The target was a STAS domain-containing protein from Methanocalculus, possibly a single domain of the full protein. The binder, a nanobody, sat against a site formed by helices and their adjoining loops.

Target sequence: MLEIETGMEEDIGIIRPSGRLDAASFTLLDAAFERLIGEGLRIIILDAGELLYTSSSGLRVLLSAQKRLKQTGGELRIAALRPEIDAVFTMTGLTSVFTIRESVSEALSG

Starting nanobody: DVQLQESGGGLVQAGGSLRLSCAASGSIDSLDVVGWWRQAPGKEREFVARIIIGIDTLLADSVKGRFTISIDSAENTLALQMNRLKPEDTAVYYCFAWRGGFYWGQGTQVTVSS

In silico complex, binder last:
Amino acid sequence: MLEIETGMEEDIGIIRPSGRLDAASFTLLDAAFERLIGEGLRIIILDAGELLYTSSSGLRVLLSAQKRLKQTGGELRIAALRPEIDAVFTMTGLTSVFTIRESVSEALSG
Amino acid sequence: DVQLQESGGGLVQAGGSLRLSCAASGSIDSLDVVGWWRQAPGKEREFVARIIIGIDTLLADSVKGRFTISIDSAENTLALQMNRLKPEDTAVYYCFAWRGGFYWGQGTQVTVSS
Repeated sequence: MLEIETGMEEDIGIIRPSGRLDAASFTLLDAAFERLIGEGLRIIILDAGELLYTSSSGLRVLLSAQKRLKQTGGELRIAALRPEIDAVFTMTGLTSVFTIRESVSEALSG
Repeated sequence: DVQLQESGGGLVQAGGSLRLSCAASGSIDSLDVVGWWRQAPGKEREFVARIIIGIDTLLADSVKGRFTISIDSAENTLALQMNRLKPEDTAVYYCFAWRGGFYWGQGTQVTVSS
């Protein structure tokens, strides 16, 4: 089960997934990215504080969102990864691909 | 849950090639990520390459253009083709997989002599 909350701080979009990001749920997150990018937001923060699980489907959504944002001159920032999810990013080399911050506050600062 | 076994390591002259293989006890195509890390003596483990299944491949900058990673679905093996080897590539090479948890092989030694 994945729940998604969205918000905005000034001109920065914030997407907060809660639960499991997998083949059954990834379209919810993809739709949230598509909507915020379509509204013209160029900086989006993924608040991963309640992201408990990801699969390759979830990683695909994040890579696609980053590519779309880069094409507009924007970026994706990932914040507050739980240790087990952070380990996936570290062990798979994704820490060199994404902007990763310890907290949403740090991600808001750039 | 997933058991991984590397093979293909050995001693090779600088400029030479080796092909490492990693056999998995279950279907590689059912995993989320597979790849290779290495550890030189006295150093920390270093990322080499990985495949996010069905999506893309990433290689470390230090091996781009020289190493290739691939999956042989028919043999159910992950491969690392290593060309133009340098002494700096000397290390134990570990196969890894991820699907909700990490799984590691026991490693295979690659030694590149000058």

All structures and binding effects described here came from computation rather than measurement. Residues are numbered sequentially along each chain, not by an antibody scheme.

At the start, the binder's W37, F102 and W104 lay against target M91, while its V33, F47 and R50 met target T92. Each step altered the best design so far, called the incumbent.

## Step 1: R50Y, L58I and F96L

Carrying R50Y, L58I and F96L, the binder was predicted to bind far worse than the starting design. In CDR2, R50 had hydrogen-bonded to the backbone of target T92 and L58 had rested on target G93, while F96 in CDR3 only grazed target M91 and T92. The variant could not be placed reliably, so no single replacement could be blamed.

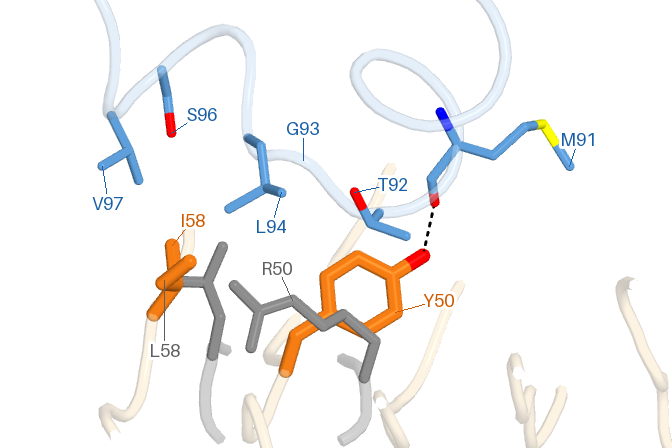
R50Y and L58I near target M91, T92 and G93, with old side chains gray, new ones orange and target residues blue. Here and below, any dashes link polar atoms that lie close in one sampled model; the discussion ignores those that don't recur across predictions.

## Step 2: D32Y, G54M and F96R

Once D32Y, G54M and F96R were introduced, the binder was expected to hold the target far more loosely. D32 in CDR1 had hydrogen-bonded to target S56, and G54 in CDR2 had brushed target R60. Bulkier residues may have crowded this area or the one around binder F96, but no dependable complex emerged to show it.

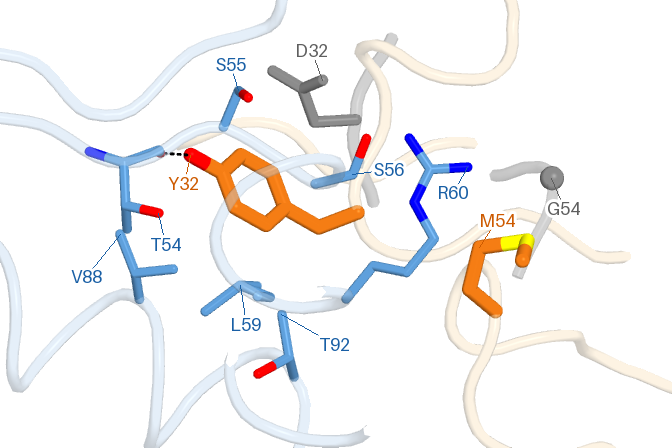
D32Y and G54M beside target S55, S56 and R60.

## Step 3: L58Y

Predicted affinity following L58Y turned out about the same. The leucine's packing on target G93 gave way to a tyrosine hydrogen bond with target S96. This was apparently an even trade, and L58 stayed.

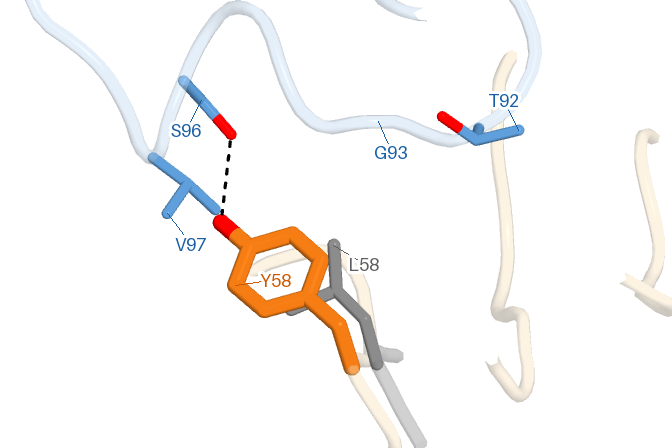
L58Y near target G93 and S96.

## Step 4: W98Y

When W98Y was assessed, the binder outperformed the incumbent in the prediction. The CDR3 tryptophan had leaned on target T54, S55 and V88. Tyrosine kept the V88 contact and hydrogen-bonded to the T54 backbone, suggesting that this spot suited a smaller ring with a polar tip. W98Y was carried forward.

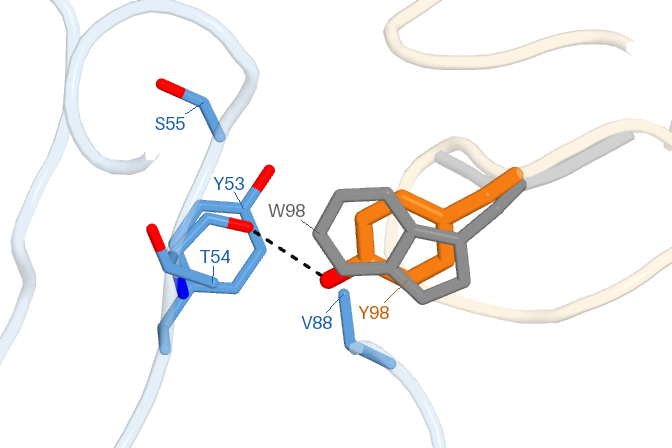
W98Y among target T54, S55 and V88.

## Step 5: I52T, G54F and F96S

With I52T, G54F and F96S, the binder was modelled to bind far worse than the incumbent, and its position was uncertain. In CDR2, I52 had pressed against target S56 and L59, and the G54 backbone had hydrogen-bonded to target R60. Threonine offers less hydrophobic surface than isoleucine, but its effect was inseparable from the other two changes.

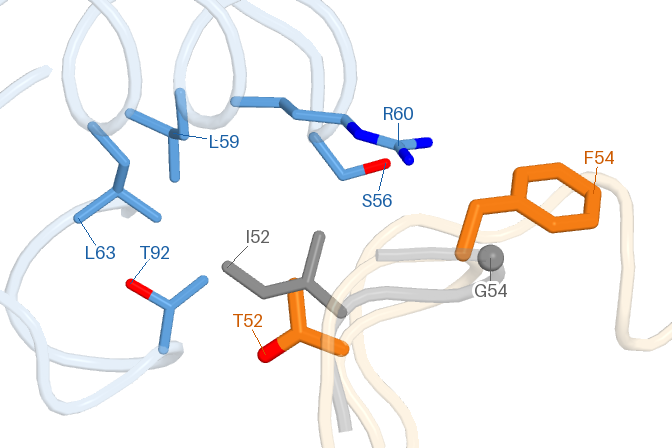
I52T and G54F near target S56, L59 and R60.

## Step 6: G100E

Once G100E was in place, the binder was expected to hold the target much as before. The CDR3 glycine had hardly reached target Y53, whereas glutamate lay against it and formed a salt bridge with target R20. The cost of stripping water from charged groups may have offset the gain. The incumbent remained.

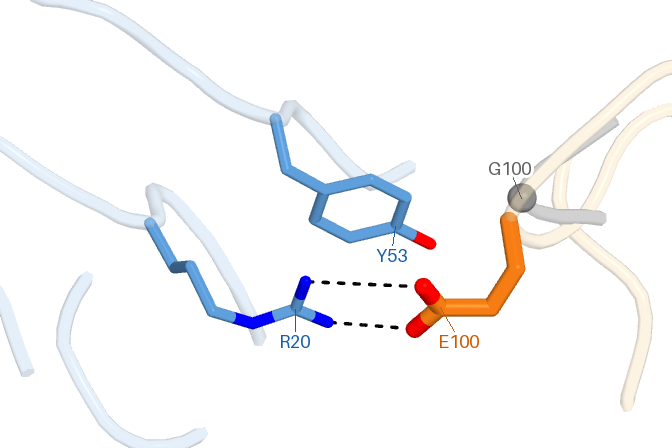
G100E with target R20 and Y53.

## Step 7: R99K, G100E and G101R

Computed affinity following R99K, G100E and G101R came out higher. Binder E100 again met target R20 and Y53, and binder D32 gained a hydrogen bond to that tyrosine. Since G100E alone had been neutral, one or both flanking replacements evidently mattered. Neither position touched the target steadily before or after, so they may have acted through the shape or charge of CDR3. All three entered the incumbent.

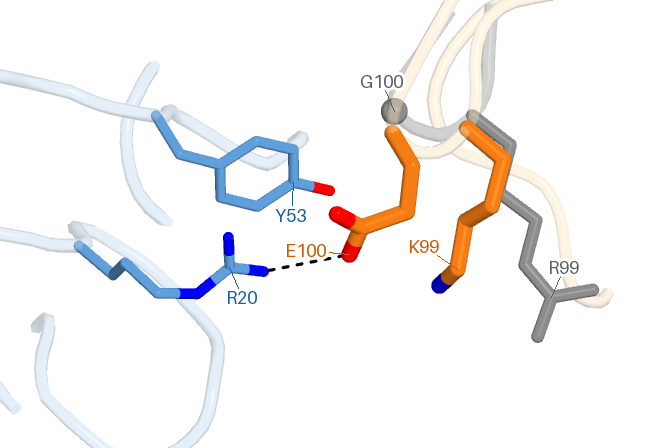
G100E and R99K, shown with target R20 and Y53.

## Step 8: I52T, F96Y and E100F

Assessed with I52T, F96Y and E100F, the binder fell far short of the incumbent in predicted binding. Phenylalanine could not reproduce the salt bridge to target R20, and threonine shrank the side chain facing target L59. Binder F96 had only skimmed target M91. Without a trustworthy model of the complex, the cause remained open.

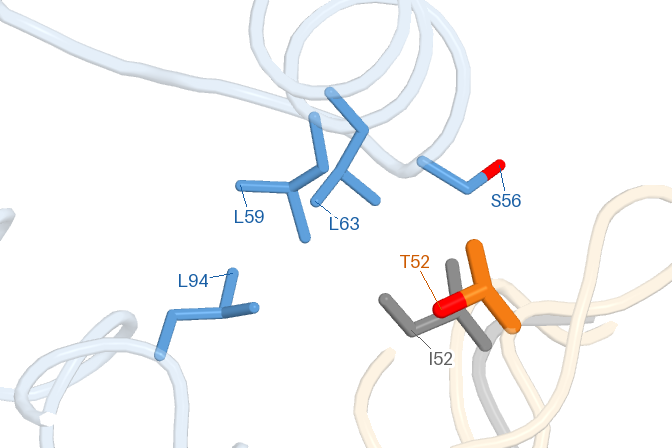
I52T near target S56 and L59.

## Step 9: V33Y

Carrying V33Y, the binder was predicted to bind worse than the incumbent. The CDR1 valine had simply rested on target T92. Tyrosine also reached target S55, S56, L59 and V88 and hydrogen-bonded to the backbone of T54 and S55. Binder W37, F96 and Y98 gained packing too, but Y98 lost its bond to target T54. The new ring probably competed for that spot, showing that more contacts need not mean a better fit. V33 stayed.

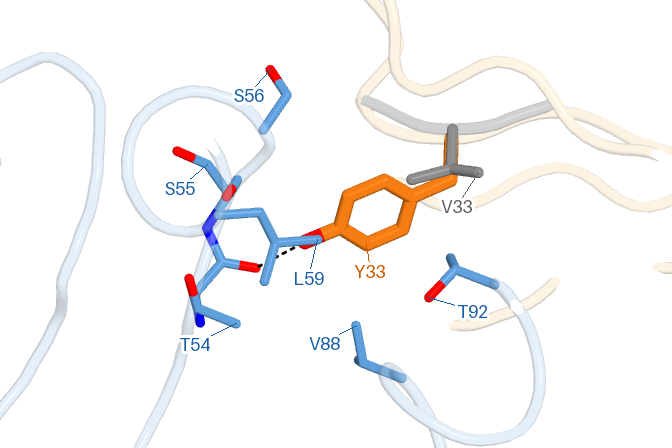
V33Y among target T54, S55, V88 and T92.

## Step 10: R50P, Y98H and F102T

Once R50P, Y98H and F102T were made, the modelled binder held the target far more loosely. Proline lost the backbone hydrogen bond to target T92, and histidine the one to target T54. In CDR3, threonine kept the phenylalanine's contact with target M91 but not with A87 or V88. Binder I52 picked up target L94, while binder I55 and L58 lost packing. Any of these losses could have contributed.

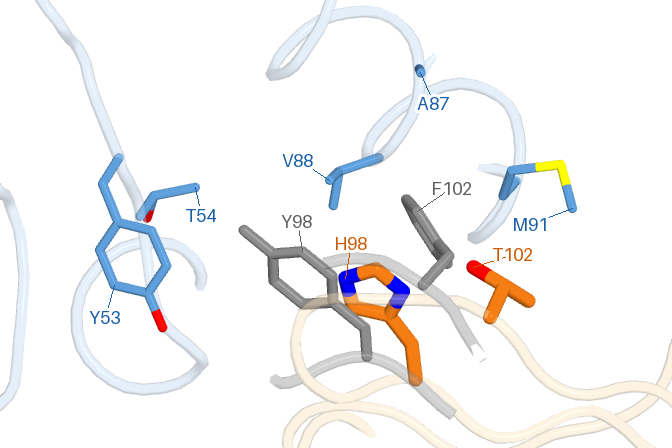
Y98H and F102T near target T54, V88 and M91.

## Step 11: I55V

Predicted affinity following I55V turned out higher. The CDR2 isoleucine had touched target S56 and R60, and the shorter valine kept only R60. The contacts did not explain the gain, though slight crowding may have been relieved. I55V joined the incumbent.

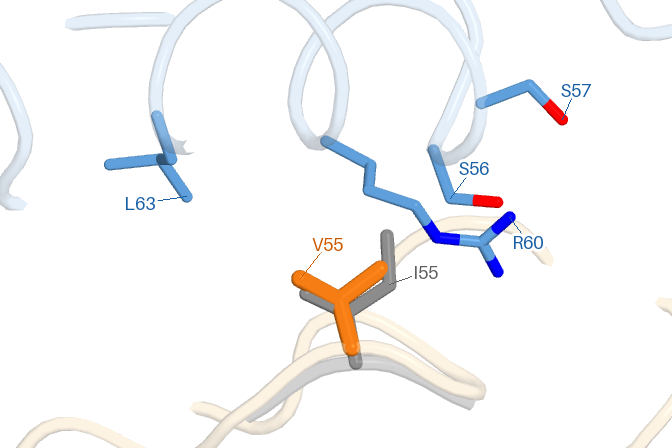
I55V beside target S56 and R60.

## Step 12: F102W

When F102W was assessed, the binder underperformed the incumbent in the prediction. Both rings lay against target V88 and M91, so the contacts offered no clear reason. The larger indole may have fitted this hydrophobic patch less comfortably, and F102 was retained.

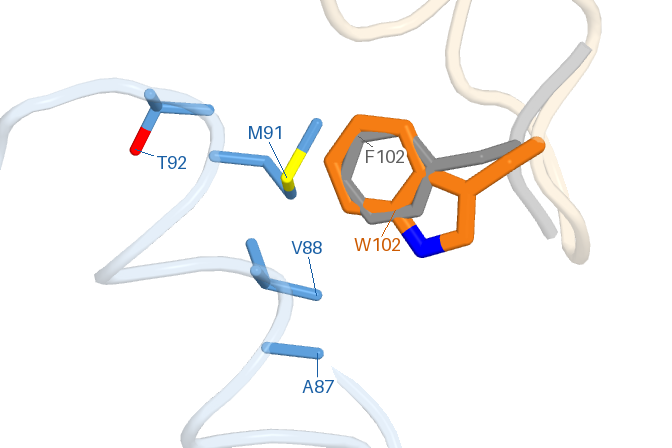
F102W against target V88 and M91.

## Step 13: R50I

Carrying R50I, the binder was computed to bind worse than the incumbent. Isoleucine still touched target T92 but could not donate arginine's hydrogen bond to its backbone. New packing by binder I52 on target L94, and binder V55 on target S56, did not compensate. This pointed to the value of that bond, in keeping with the poor predictions for the variants containing R50Y and R50P.

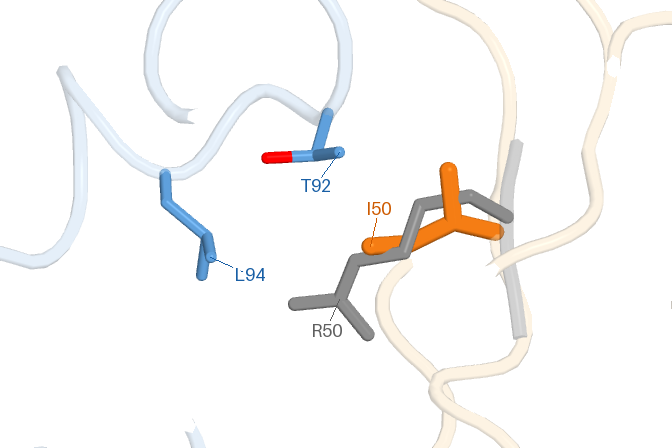
R50I near target T92 and L94.

## Step 14: G54L, D56W and Y98F

Once G54L, D56W and Y98F were introduced, the binder was expected to hold the target far more loosely. In CDR2, L54 made no lasting contact, like the glycine before it. W56 spread over target L63, L94 and V97, where aspartate had only brushed L63. Binder F98 touched target Y53 and V88 but lacked the hydroxyl to bond with T54. That loss was a plausible contributor, though it was not isolated.

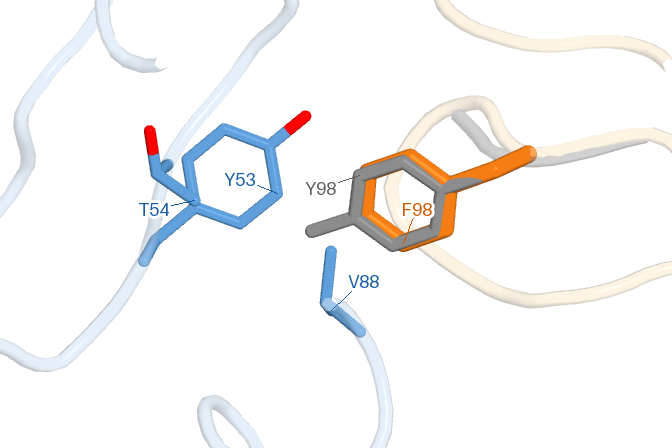
Y98F with target Y53, T54 and V88.

## Step 15: I52A, G54I and D56E

Modelled affinity following I52A, G54I and D56E came out far lower. Alanine gave up the packing on target S56 and L59, binder I54 moved against target S56 and S57, and binder E56 found no steady partner. Binder W37 gained target T90, but binder D32 lost its bond to the target S56 backbone. A gap at position 52 and new bulk at 54 may together have disturbed the fit.

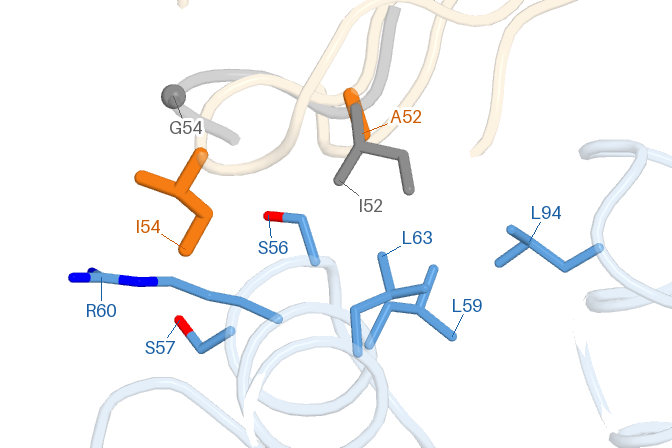
I52A and G54I near target S56, S57 and L59.

## Step 16: D32N

Assessed with D32N, the binder performed like the incumbent in the prediction. Asparagine kept the hydrogen bonds to target Y53 and the S56 backbone but lost the one to the S56 side chain. Binder V55 gained packing on target S56, and the binder K99 backbone bonded to target Y53. The negative charge thus seemed dispensable, though D32 stayed.

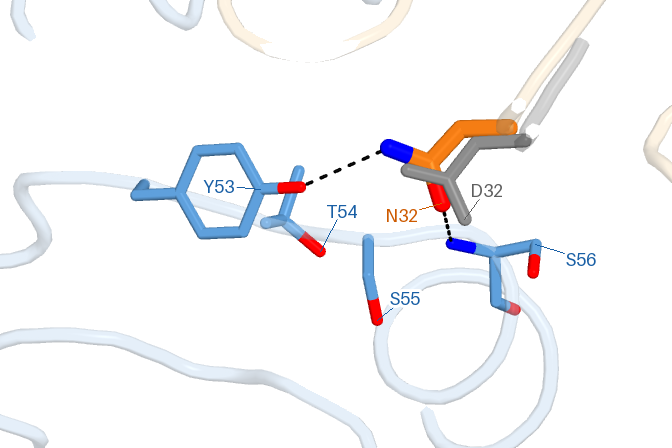
D32N with target Y53, S55 and S56.

## The resulting design and its interface

The best design combined I55V, W98Y, R99K, G100E and G101R. It was predicted to bind far better than the starting nanobody, with a confidently modelled interface.

Final nanobody: DVQLQESGGGLVQAGGSLRLSCAASGSIDSLDVVGWWRQAPGKEREFVARIIIGVDTLLADSVKGRFTISIDSAENTLALQMNRLKPEDTAVYYCFAYKERFYWGQGTQVTVSS

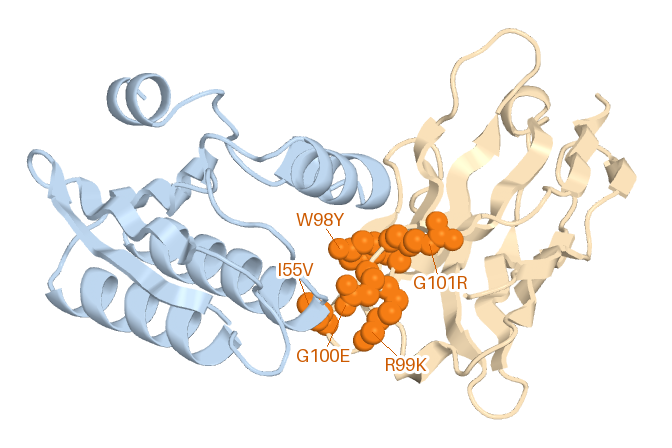
The final complex, with the target pale blue, the binder pale orange and the side chains that differ from the start as orange spheres.

The predictions favored a binder that covered target V88, M91 and T92 with hydrophobic surface, supplied by V33 and F102 and by framework residues W37, F47 and W104. They also favored hydrogen bonds to the target backbone: binder W37 to M91, R50 to T92, Y98 to T54 and D32 to S56. Binder position 32 accepted aspartate or asparagine, position 58 accepted leucine or tyrosine, and valine beat isoleucine at 55. Binder E100, paired with target R20, brought a gain only in the company of K99 and R101.

The predictions disfavored larger rings at binder positions 33 and 102, and a purely hydrophobic side chain at 50. Every variant that changed binder I52, G54 or F96 also fared far worse, but always with other replacements present, so keeping those three was a precaution rather than a demonstrated need.